The target is a UBC core domain-containing protein from Tremellomycetes: MPVPPASRERDAAPDIGPILASQLAIEFASLRAPGNCPTGIYVVPTVESLSRWAGVFFVHRGPYAGAILRFALVFPRQYPRVRPQVFFESDVFHPMVDPKTREWHPHGKLAQWKPHVDHVANLLHELKASFKSPSLEACKESEAVNKQVWSMYHHSLQTFLSLTAQRARQTSTRHTLFDERDTRRGAAPASTHVLTSPASPQIGRQRDDQLIRFTELDDPAVQRLWADLRRSLGER

The starting design was a 78-residue minibinder: SLRRRLLELLRMSNKSPAEYAELNRLYAEVTDSPDVSAYPDDPPLVIRSPEGITIIYFPPDGGRGIRVDIPDPAARRR

The predicted pose of the binder on its target:
């Protein structure tokens, strides 16, 4: 009689298996080679899974210049046959970012993923390129995941540039980096105790999505940082 | 010299946005760091160590500095 479908699929679900784990470890190690990871993008596998990486993207040029965009890189069970997914942690006003899921979709060279040829480095380079004007200009309406933003870029460019510049500045404010991020996950009970409200985010947030730690620098912390750097350069 | 100027910048209590940009450029030149590029408008300082990567970003509008720490997975297993 028919085999239950769930038993055929679930044997690999909890663990990614040793072959995929080895492939992902190799992918991460290859990003450390000089020039492989694009400048301004930094990723690290989460503590509980090699198939989910935390990432941050500092946008240096283009309409989004000045943005600090946090994202997750998620590897499907079928990787490398299926490309990894990129999900932003915040709303990103971009034609190729789904406004409901926050998933970024490549439209350039990696719109057609080539297994065993395309790697994480290629995906990250395409991600970086997609936030620059040439990529935005080349994006066709049929490719756009967010057609309202696509239309604004192509028909109301000054409004697009003004809005993206404003939103880019918002990604690096104290409220967005520290306060809003902590409260956005406020339904998570794992960090809750009598005095934990936002003052203790690393206790409740150090599980899987706090690997990339953002700290506000006050003046004493800046002075200590500079003293440490001077010591590393040979000054006592 | 470049090293002397870098140390001078590191001793200053307050830096203008232009002085932060100079600091980032000089740090990259003195340490031969491949991750620091000439991004004239928004250059984060990137510090690499066995513990991982530390990124220091000073917003150009005069906001507080932002430290971002990205641990090396190998350091987490010590």
């Amino acid at each position: 009689m028919p085999v239950p479908p769930a038993s055929r699929e679930r044997d690999a679900a909890p663990d990614i298996g040793p072959i995929l784990a080895s492939q992902l470890a190799i992918e991460f190690a290859s990003l450390r080679a000089p020039g492989n990871c694009p400048t301004g993008i930094y990723v690290v596998p989460t503590v509980e899974s090699l198939s989910r990486w935390a990432g941050v993207f500092f946008v240096h040029r283009g309409p989004y210049a000045g943005a600090i965009l946090r994202f997750a890189l998620v590897f499907p069970r079928q990787y490398p046959r299926v490309r990894p997914q990129v999900f932003f942690e915040s709303d990103v006003f971009h034609p190729m970012v789904d406004p409901k899921t926050r998933e970024w979709h490549p439209h350039g060279k990696l719109a057609q993923w080539k297994p065993h040829v395309d790697h994480v480095a290629n995906l990250l380079h395409e991600l970086k390129a997609s936030f620059k004007s040439p990529s935005l200009e080349a994006c066709k309406e049929s490719e756009a995941v967010n057609k309202q933003v696509w239309s604004m870029y192509h028909h109301s460019l000054q409004t697009f540039l003004s809005l993206t510049a404003q939103r880019a500045r918002q990604t690096s404010t104290r409220h967005t980096l520290f306060d809003e991020r902590d409260t956005r996950r406020g339904a998570a009970p794992a960090s809750t105790h009598v005095l934990t409200s936002p003052a203790s985010p690393q206790i409740g947030r150090q599980r899987d999505d706090q690997l990339i730690r953002f700290t506000e620098l006050d003046d004493p912390a800046v002075q200590r940082l500079w003293a440490d750097l001077r010591r590393s350069l040979g000054e006592r | 010299s470049l090293r002397r100027r870098l140390l001078e910048l590191l001793r200053m209590s307050n830096k203008s946005p232009a002085e932060y940009a100079e600091l980032n450029r000089l740090y990259a030149e003195v340490t031969d760091s491949p991750d620091v590029s000439a991004y004239p408008d928004d250059p984060p300082l990137v510090i690499r160590s066995p513990e991982g990567i530390t990124i220091i970003y000073f917003p150009p509008d005069g906001g507080r500095g932002i430290r971002v720490d990205i641990p090396d997975p190998a350091a987490r297993r010590r």

The binder's first two helices lay against a target helix bearing Trp226, Leu229 and Leu233. Its sheet covered target Tyr42, Phe58 and His60, and its fourth strand paired with the target backbone from Arg213 to Leu217.

All structures and binding effects here were computed, not measured. Spelled-out residues are the binder's, and three-letter names are the target's unless marked otherwise. Each variant was built on the reference, the best design up to that point, and only improvements were carried forward.

## Variant 1

The mutations were lysine 15 to leucine, proline 34 to glutamate and tyrosine 57 to glutamine. The lysine had touched Trp226 and the tyrosine Phe58 and Ile68, while the proline had no steady partner. Introduced into the starting design, they produced a predicted gain in binding, and this variant became the reference. Leucine 15 stayed on Trp226, glutamate 34 and glutamine 57 only grazed the target, and isoleucine 53 reached Tyr42. No single cause stood out.

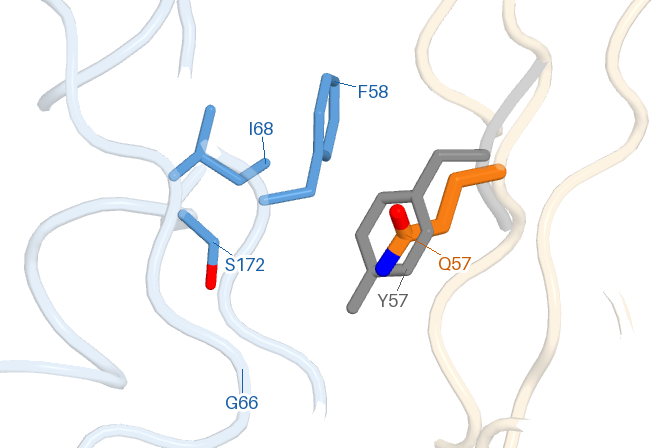
Tyrosine 57 to glutamine near Phe58 and Ile68, with the old side chain gray, the new one orange and target residues blue. Each close-up shows one of several predicted models, with close polar atoms joined by dashes; the description keeps to bonds found in a majority of the models.

## Variant 2

Valine 68 to arginine changed a fourth-strand residue resting on Phe58 and Phe214. Taken on its own, it appeared to strongly disfavor predicted binding. No reliable pose emerged, probably because this aromatic patch could not accommodate a long, charged side chain.

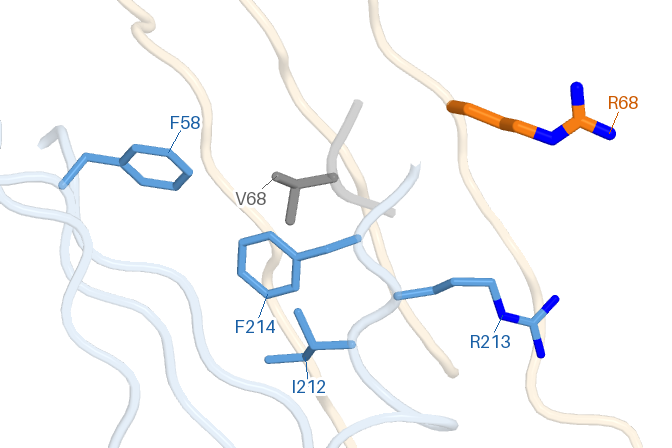
Valine 68 to arginine, overlaid on the earlier pose beside Phe58 and Phe214.

## Variant 3

This variant combined leucine 23 to arginine, arginine 67 to lysine and aspartate 69 to asparagine. The leucine had touched Trp226, and the others had made backbone hydrogen bonds to Thr215 and Arg213, respectively. The modelled interface was plausibly far less stable. The binder could not be placed with confidence. A charge beside Trp226 was one possible cause, but it was not tested alone.

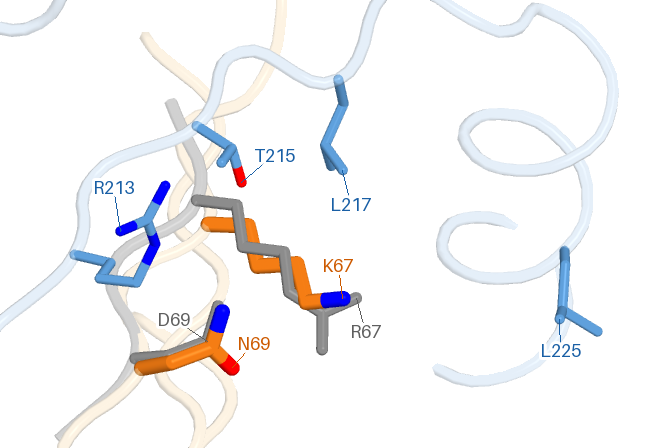
Arginine 67 to lysine and aspartate 69 to asparagine, near Arg213, Thr215 and Leu217.

## Variant 4

Serine 13 to glutamine, tyrosine 27 to valine and proline 44 to tyrosine replaced residues that had brushed Gln223, touched Leu229 and touched His60, respectively. Against the reference, they likely lost on predicted binding. Tyrosine 44 hydrogen-bonded to Gly40, Tyr42 and His60, but valine 27 lost Leu229, the pose shifted and the first helix gave up contacts with Leu233. The helical losses may have outweighed the new bonds.

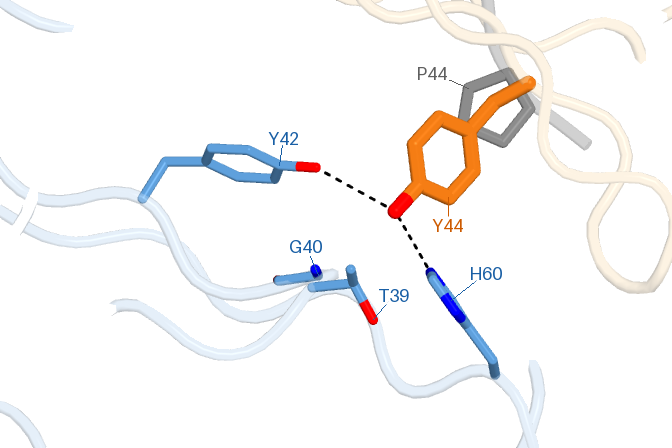
Proline 44 to tyrosine, near Gly40, Tyr42 and His60.

## Variant 5

The mutations were leucine 6 to tyrosine, isoleucine 47 to tyrosine and glutamine 57 to leucine. The old residues had met Leu233, Leu229 and, faintly, Phe58. Introduced into the reference, the set produced a loss in computed binding. Leucine 57 settled against Phe58, but the binder moved and neither tyrosine held a contact. The rings were perhaps too bulky beside the target helix.

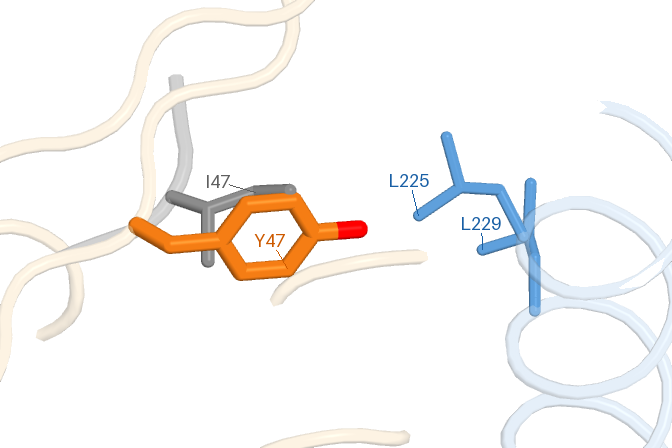
Isoleucine 47 to tyrosine, near Leu225 and Leu229.

## Variant 6

Leucine 10 to alanine came with proline 43 to glutamate and isoleucine 53 to threonine. The leucine had spanned Trp226, Leu229 and Arg230, the isoleucine had touched Tyr42, and the proline had no steady contact. Together they appeared to strongly disfavor predicted binding. The pose became uncertain, possibly because two hydrophobic patches were thinned at once.

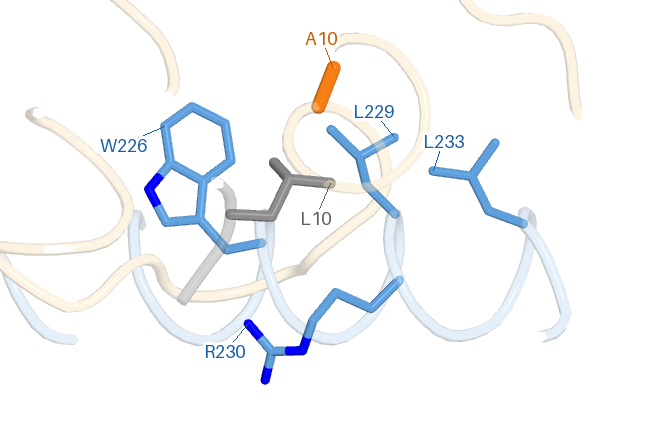
Leucine 10 to alanine, overlaid on the earlier pose beside Trp226, Leu229 and Arg230.

## Variant 7

This variant carried leucine 7 to isoleucine, isoleucine 55 to lysine and isoleucine 66 to methionine. Binder position 7 had touched Arg230 and Leu233, position 55 Tyr42 and Phe58, and position 66 Leu177 and Phe178. The modelled interface was plausibly less stable. Methionine 66 added Ile68 and Phe214, but isoleucine 7 disengaged. Lysine 55 stayed against both aromatic rings, where shielding its charge from water may have been costly.

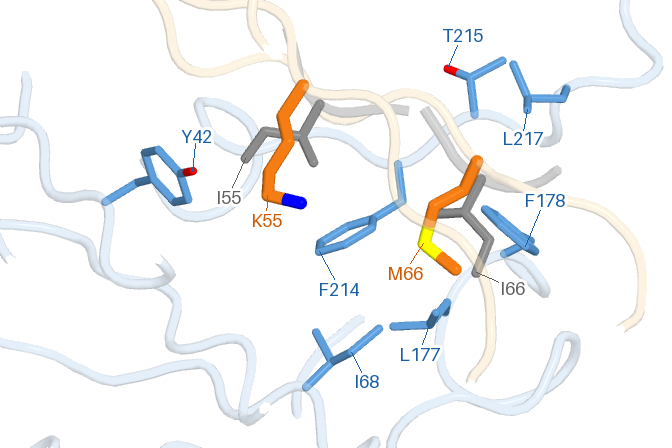
Isoleucine 66 to methionine and isoleucine 55 to lysine, with Tyr42, Leu177, Phe178 and Phe214.

## Variant 8

The mutations were leucine 23 to tryptophan, arginine 48 to valine and arginine 64 to threonine. The leucine had rested on Trp226, arginine 48 had grazed Tyr42, and arginine 64 had formed a salt bridge with Glu216. Against the reference, the variant likely lost heavily on predicted binding. The pose shifted, tryptophan 23 found no steady partner, and threonine 64 touched Glu216 without the bridge. As in variant 3, the leucine's fit beside Trp226 may have been hard to replace.

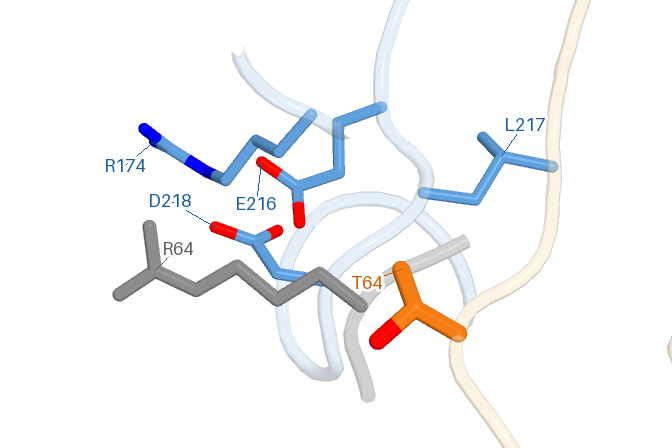
Arginine 64 to threonine, near Arg174, Glu216 and Leu217.

## Variant 9

Serine 37 to arginine, proline 44 to methionine and proline 50 to aspartate came together. Only proline 44, in the second strand, had a steady contact, with His60. Introduced into the reference, they produced a predicted gain in binding and were kept. Methionine 44 reached Tyr42, Phe58 and His60, while the other two stayed clear. Aspartates 35 and 42 gained hydrogen bonds to Tyr42 and His60, respectively. Flexible methionine may have suited this aromatic surface better than tyrosine had, though neither was tested alone.

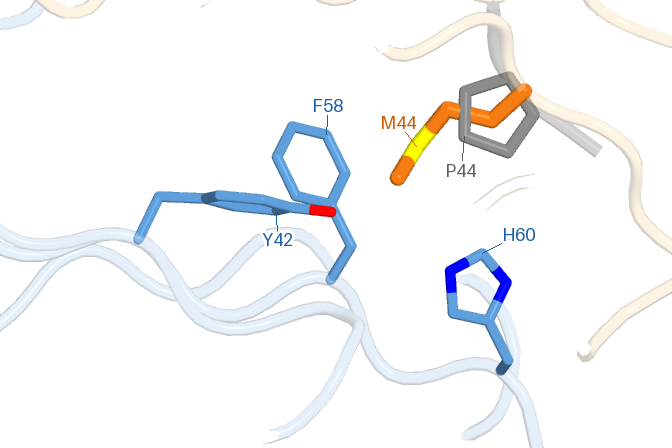
Proline 44 to methionine, near Tyr42, Phe58 and His60.

## Variant 10

Proline 71 to glutamate altered a fourth-strand residue lying against Leu211. On its own, it appeared to disfavor predicted binding. The glutamate gained a backbone hydrogen bond to Leu211 and a salt bridge to Arg213, but contacts elsewhere with Tyr42, His60 and Arg61 disappeared. The proline's rigidity may have been worth more than the added bonds.

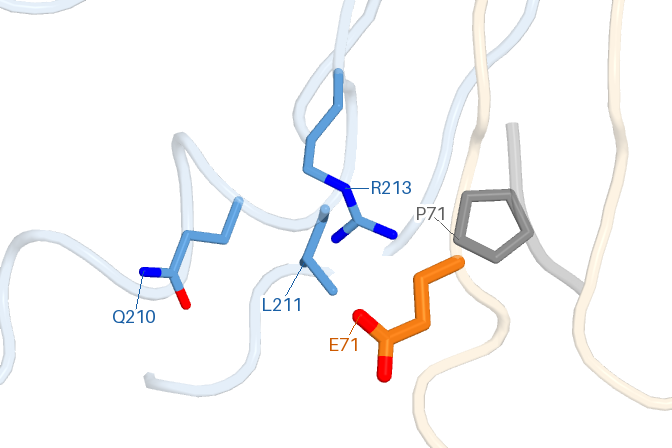
Proline 71 to glutamate, near Leu211 and Arg213.

## Variant 11

Asparagine 24 to phenylalanine changed a second-helix residue with no steady target contact. The modelled interface was plausibly more stable, and this variant became the reference. The new ring and tyrosine 20 both met Trp226, and tyrosine 27 hydrogen-bonded to Ser232, while the first helix traded some contacts. Fuller burial of the tryptophan probably explained the gain.

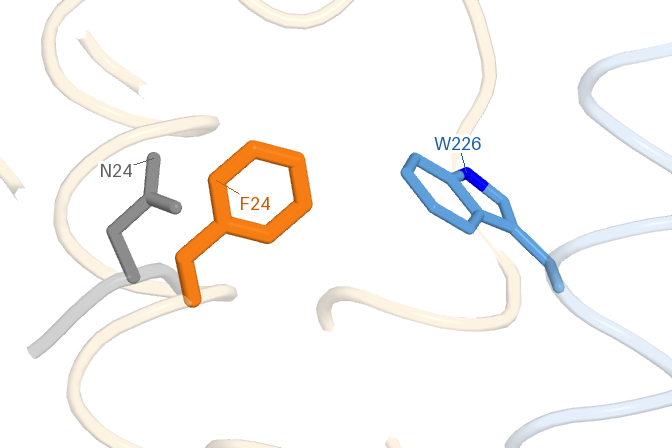
Asparagine 24 to phenylalanine, beside Trp226.

## Variant 12

The mutations were tyrosine 39 to threonine, isoleucine 55 to lysine and proline 71 to leucine. The tyrosine had touched Thr39, the isoleucine Tyr42 and Phe58, and the proline Leu211. Against the reference, they likely lost on predicted binding. Threonine 39 disengaged, and leucine 71 made a backbone hydrogen bond to Leu211. Lysine 55 kept its neighbors, but methionine 44 and glutamine 57 left Phe58. This again suggested, without proving, that charge suited that patch poorly.

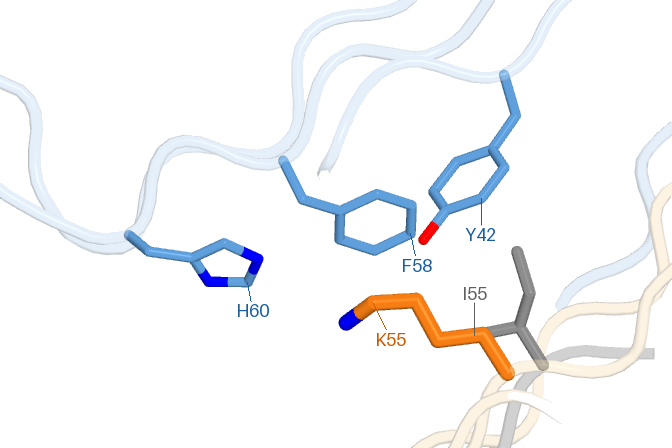
Isoleucine 55 to lysine, near Tyr42, Phe58 and His60.

## Variant 13

Aspartate 69 to proline replaced a residue whose backbone had paired with Arg213. Introduced into the reference, it produced a loss in computed binding. The proline merely skimmed Leu211 through Arg213, and the hydrogen bond was gone. Proline lacks an amide hydrogen, so it probably interrupted the strand pairing.

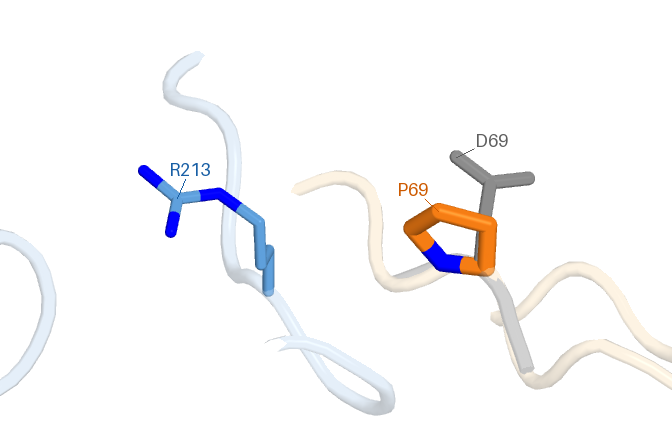
Aspartate 69 to proline, beside Arg213.

## Variant 14

Glutamine 57 to proline changed a third-strand residue touching Phe58. Taken alone, it appeared to strongly disfavor predicted binding. The proline kept that contact, but phenylalanine 24 lost Trp226, valine 46 lost Tyr42, and the binder's own Phe58 lost Val222. Such scattered losses suggested a distorted binder sheet.

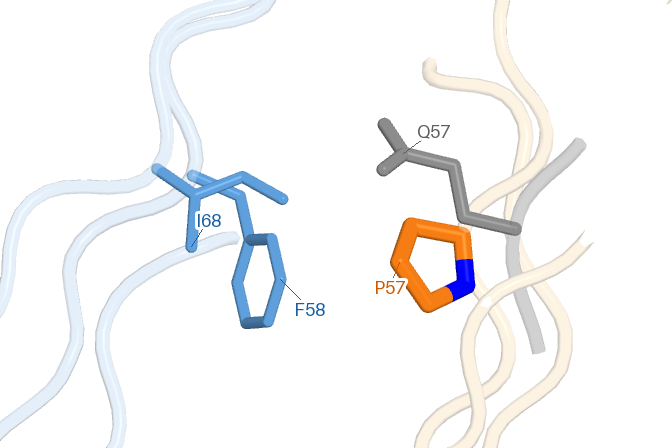
Glutamine 57 to proline, near Phe58 and Ile68.

## Variant 15

This variant combined valine 30 to serine, aspartate 42 to arginine and arginine 67 to lysine. The valine had grazed Leu233, the aspartate had hydrogen-bonded to His60, and the arginine had paired with Thr215 and touched Leu217. The modelled interface was plausibly as stable as before, so the reference stood. All those contacts persisted. The tolerance of lysine 67 pointed to the other mutations as the likelier trouble in variant 3.

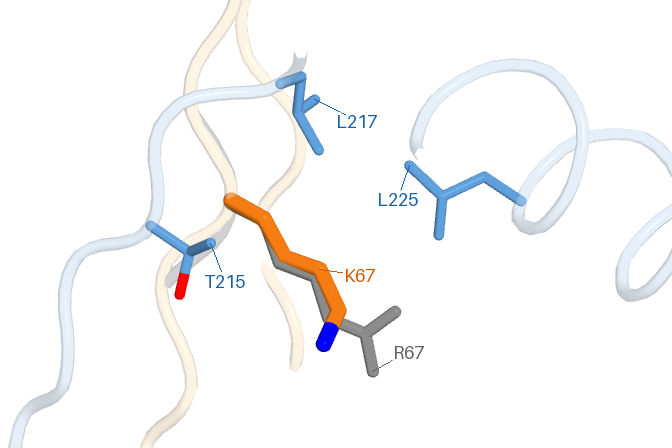
Arginine 67 to lysine, near Thr215 and Leu217.

## Variant 16

The mutations were tyrosine 27 to phenylalanine, aspartate 42 to tyrosine and arginine 48 to threonine. Tyrosine 27 had touched Leu229 and Leu233 and hydrogen-bonded to Ser232, the aspartate had bonded to His60, and the arginine had brushed Arg32. Against the reference, the set likely tied on predicted binding and was not kept. Both hydrogen bonds vanished while the packing remained, suggesting that packing mattered more here.

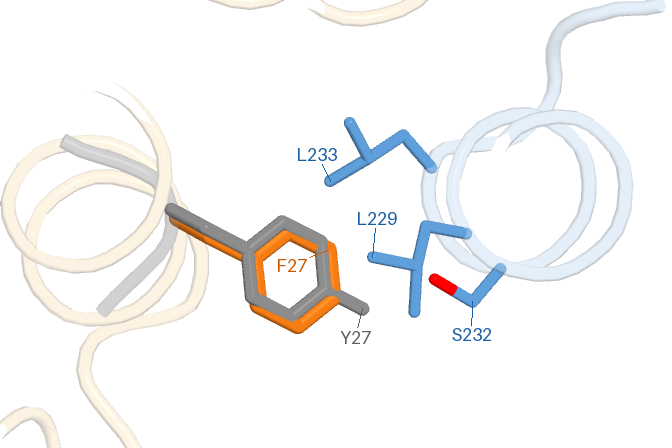
Tyrosine 27 to phenylalanine, near Leu229, Ser232 and Leu233.

## Variant 17

Tyrosine 20 to isoleucine, threonine 31 to leucine and valine 68 to aspartate replaced residues that had touched Trp226, grazed Leu233 and touched Phe214, respectively. Together they appeared to strongly disfavor predicted binding. No dependable pose was found. As in variant 2, a charge at binder position 68 was a likely cause, though losing the tyrosine could have contributed.

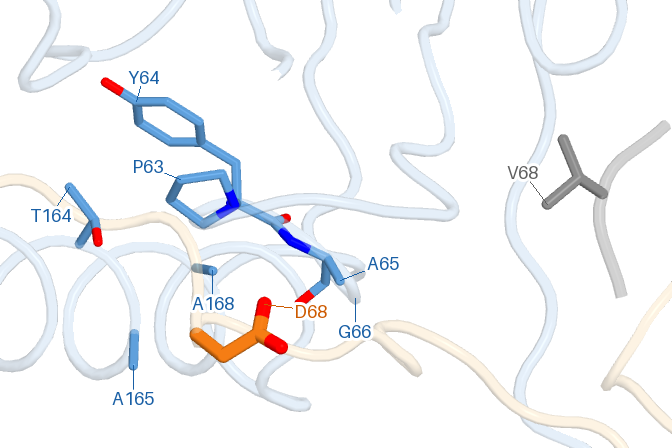
Valine 68 to aspartate, overlaid on the earlier pose, with Pro63, Tyr64 and Thr164.

## Variant 18

Leucine 10 to alanine, now alone, shortened the first-helix side chain spanning Trp226, Leu229 and Arg230. The modelled interface was plausibly less stable. Alanine scarcely reached Trp226 and Arg230, probably leaving a hydrophobic gap. The loss was smaller than in variant 6, hinting that the other mutations there had added to it, although the reference had since changed.

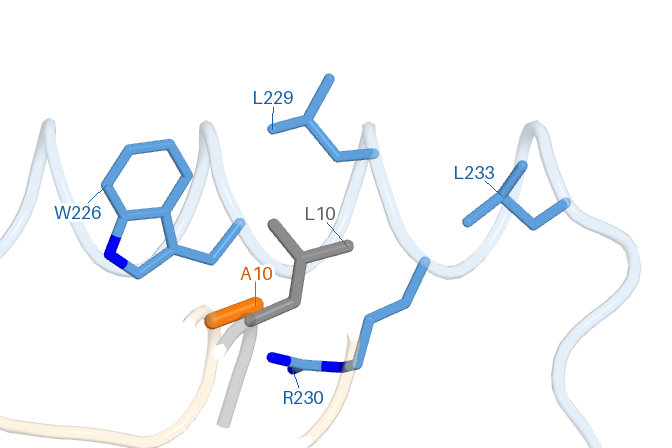
Leucine 10 to alanine, near Trp226, Leu229 and Arg230.

## The final design

Variant 11 was the best overall, with predicted binding far better than the start and a confidently modelled interface: SLRRRLLELLRMSNLSPAEYAELFRLYAEVTDSEDVRAYPDDPMLVIRSDEGITIIQFPPDGGRGIRVDIPDPAARRR

It carried binder Leu15, Glu34 and Gln57 from variant 1, Arg37, Met44 and Asp50 from variant 9, and Phe24 from variant 11.

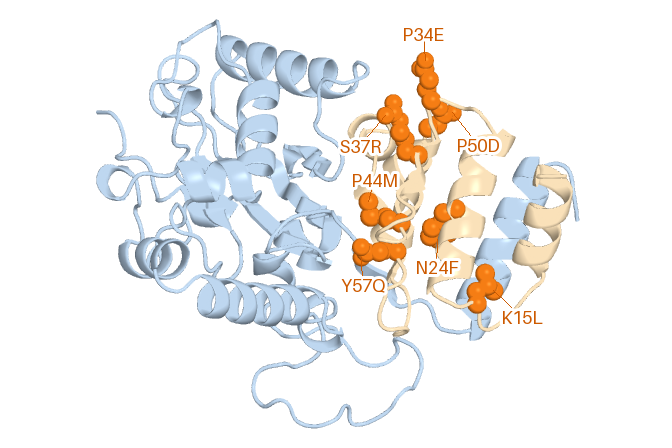
The final complex, with the target pale blue, the binder pale orange and side chains that differ from the start as orange spheres.

The predictions favored a hydrophobic enclosure around target Trp226, built from binder Leu10, Tyr20, Leu23 and Phe24. Single mutations supported positions 10 and 24 most directly. They also favored an aromatic ring at binder position 27 against target Leu229 and Leu233, with the hydroxyl apparently optional.

Over target Tyr42, Phe58 and His60, the favored designs had nonpolar side chains: methionine 44 and isoleucines 53 and 55. Along the fourth strand they kept backbone pairing at binder positions 65, 67 and 69, valine 68 against target Phe214, and proline 71. Binder positions 30, 42 and 48 tolerated substitution, and position 67 accepted lysine.

The predictions disfavored charge at binder position 68, proline at 57 or 69, glutamate at 71 and alanine at 10. Less directly, they also disfavored lysine at 55 and arginine or tryptophan at 23. Extra hydrogen bonds or salt bridges did not improve predicted binding in variants 4 and 10, where existing packing was lost.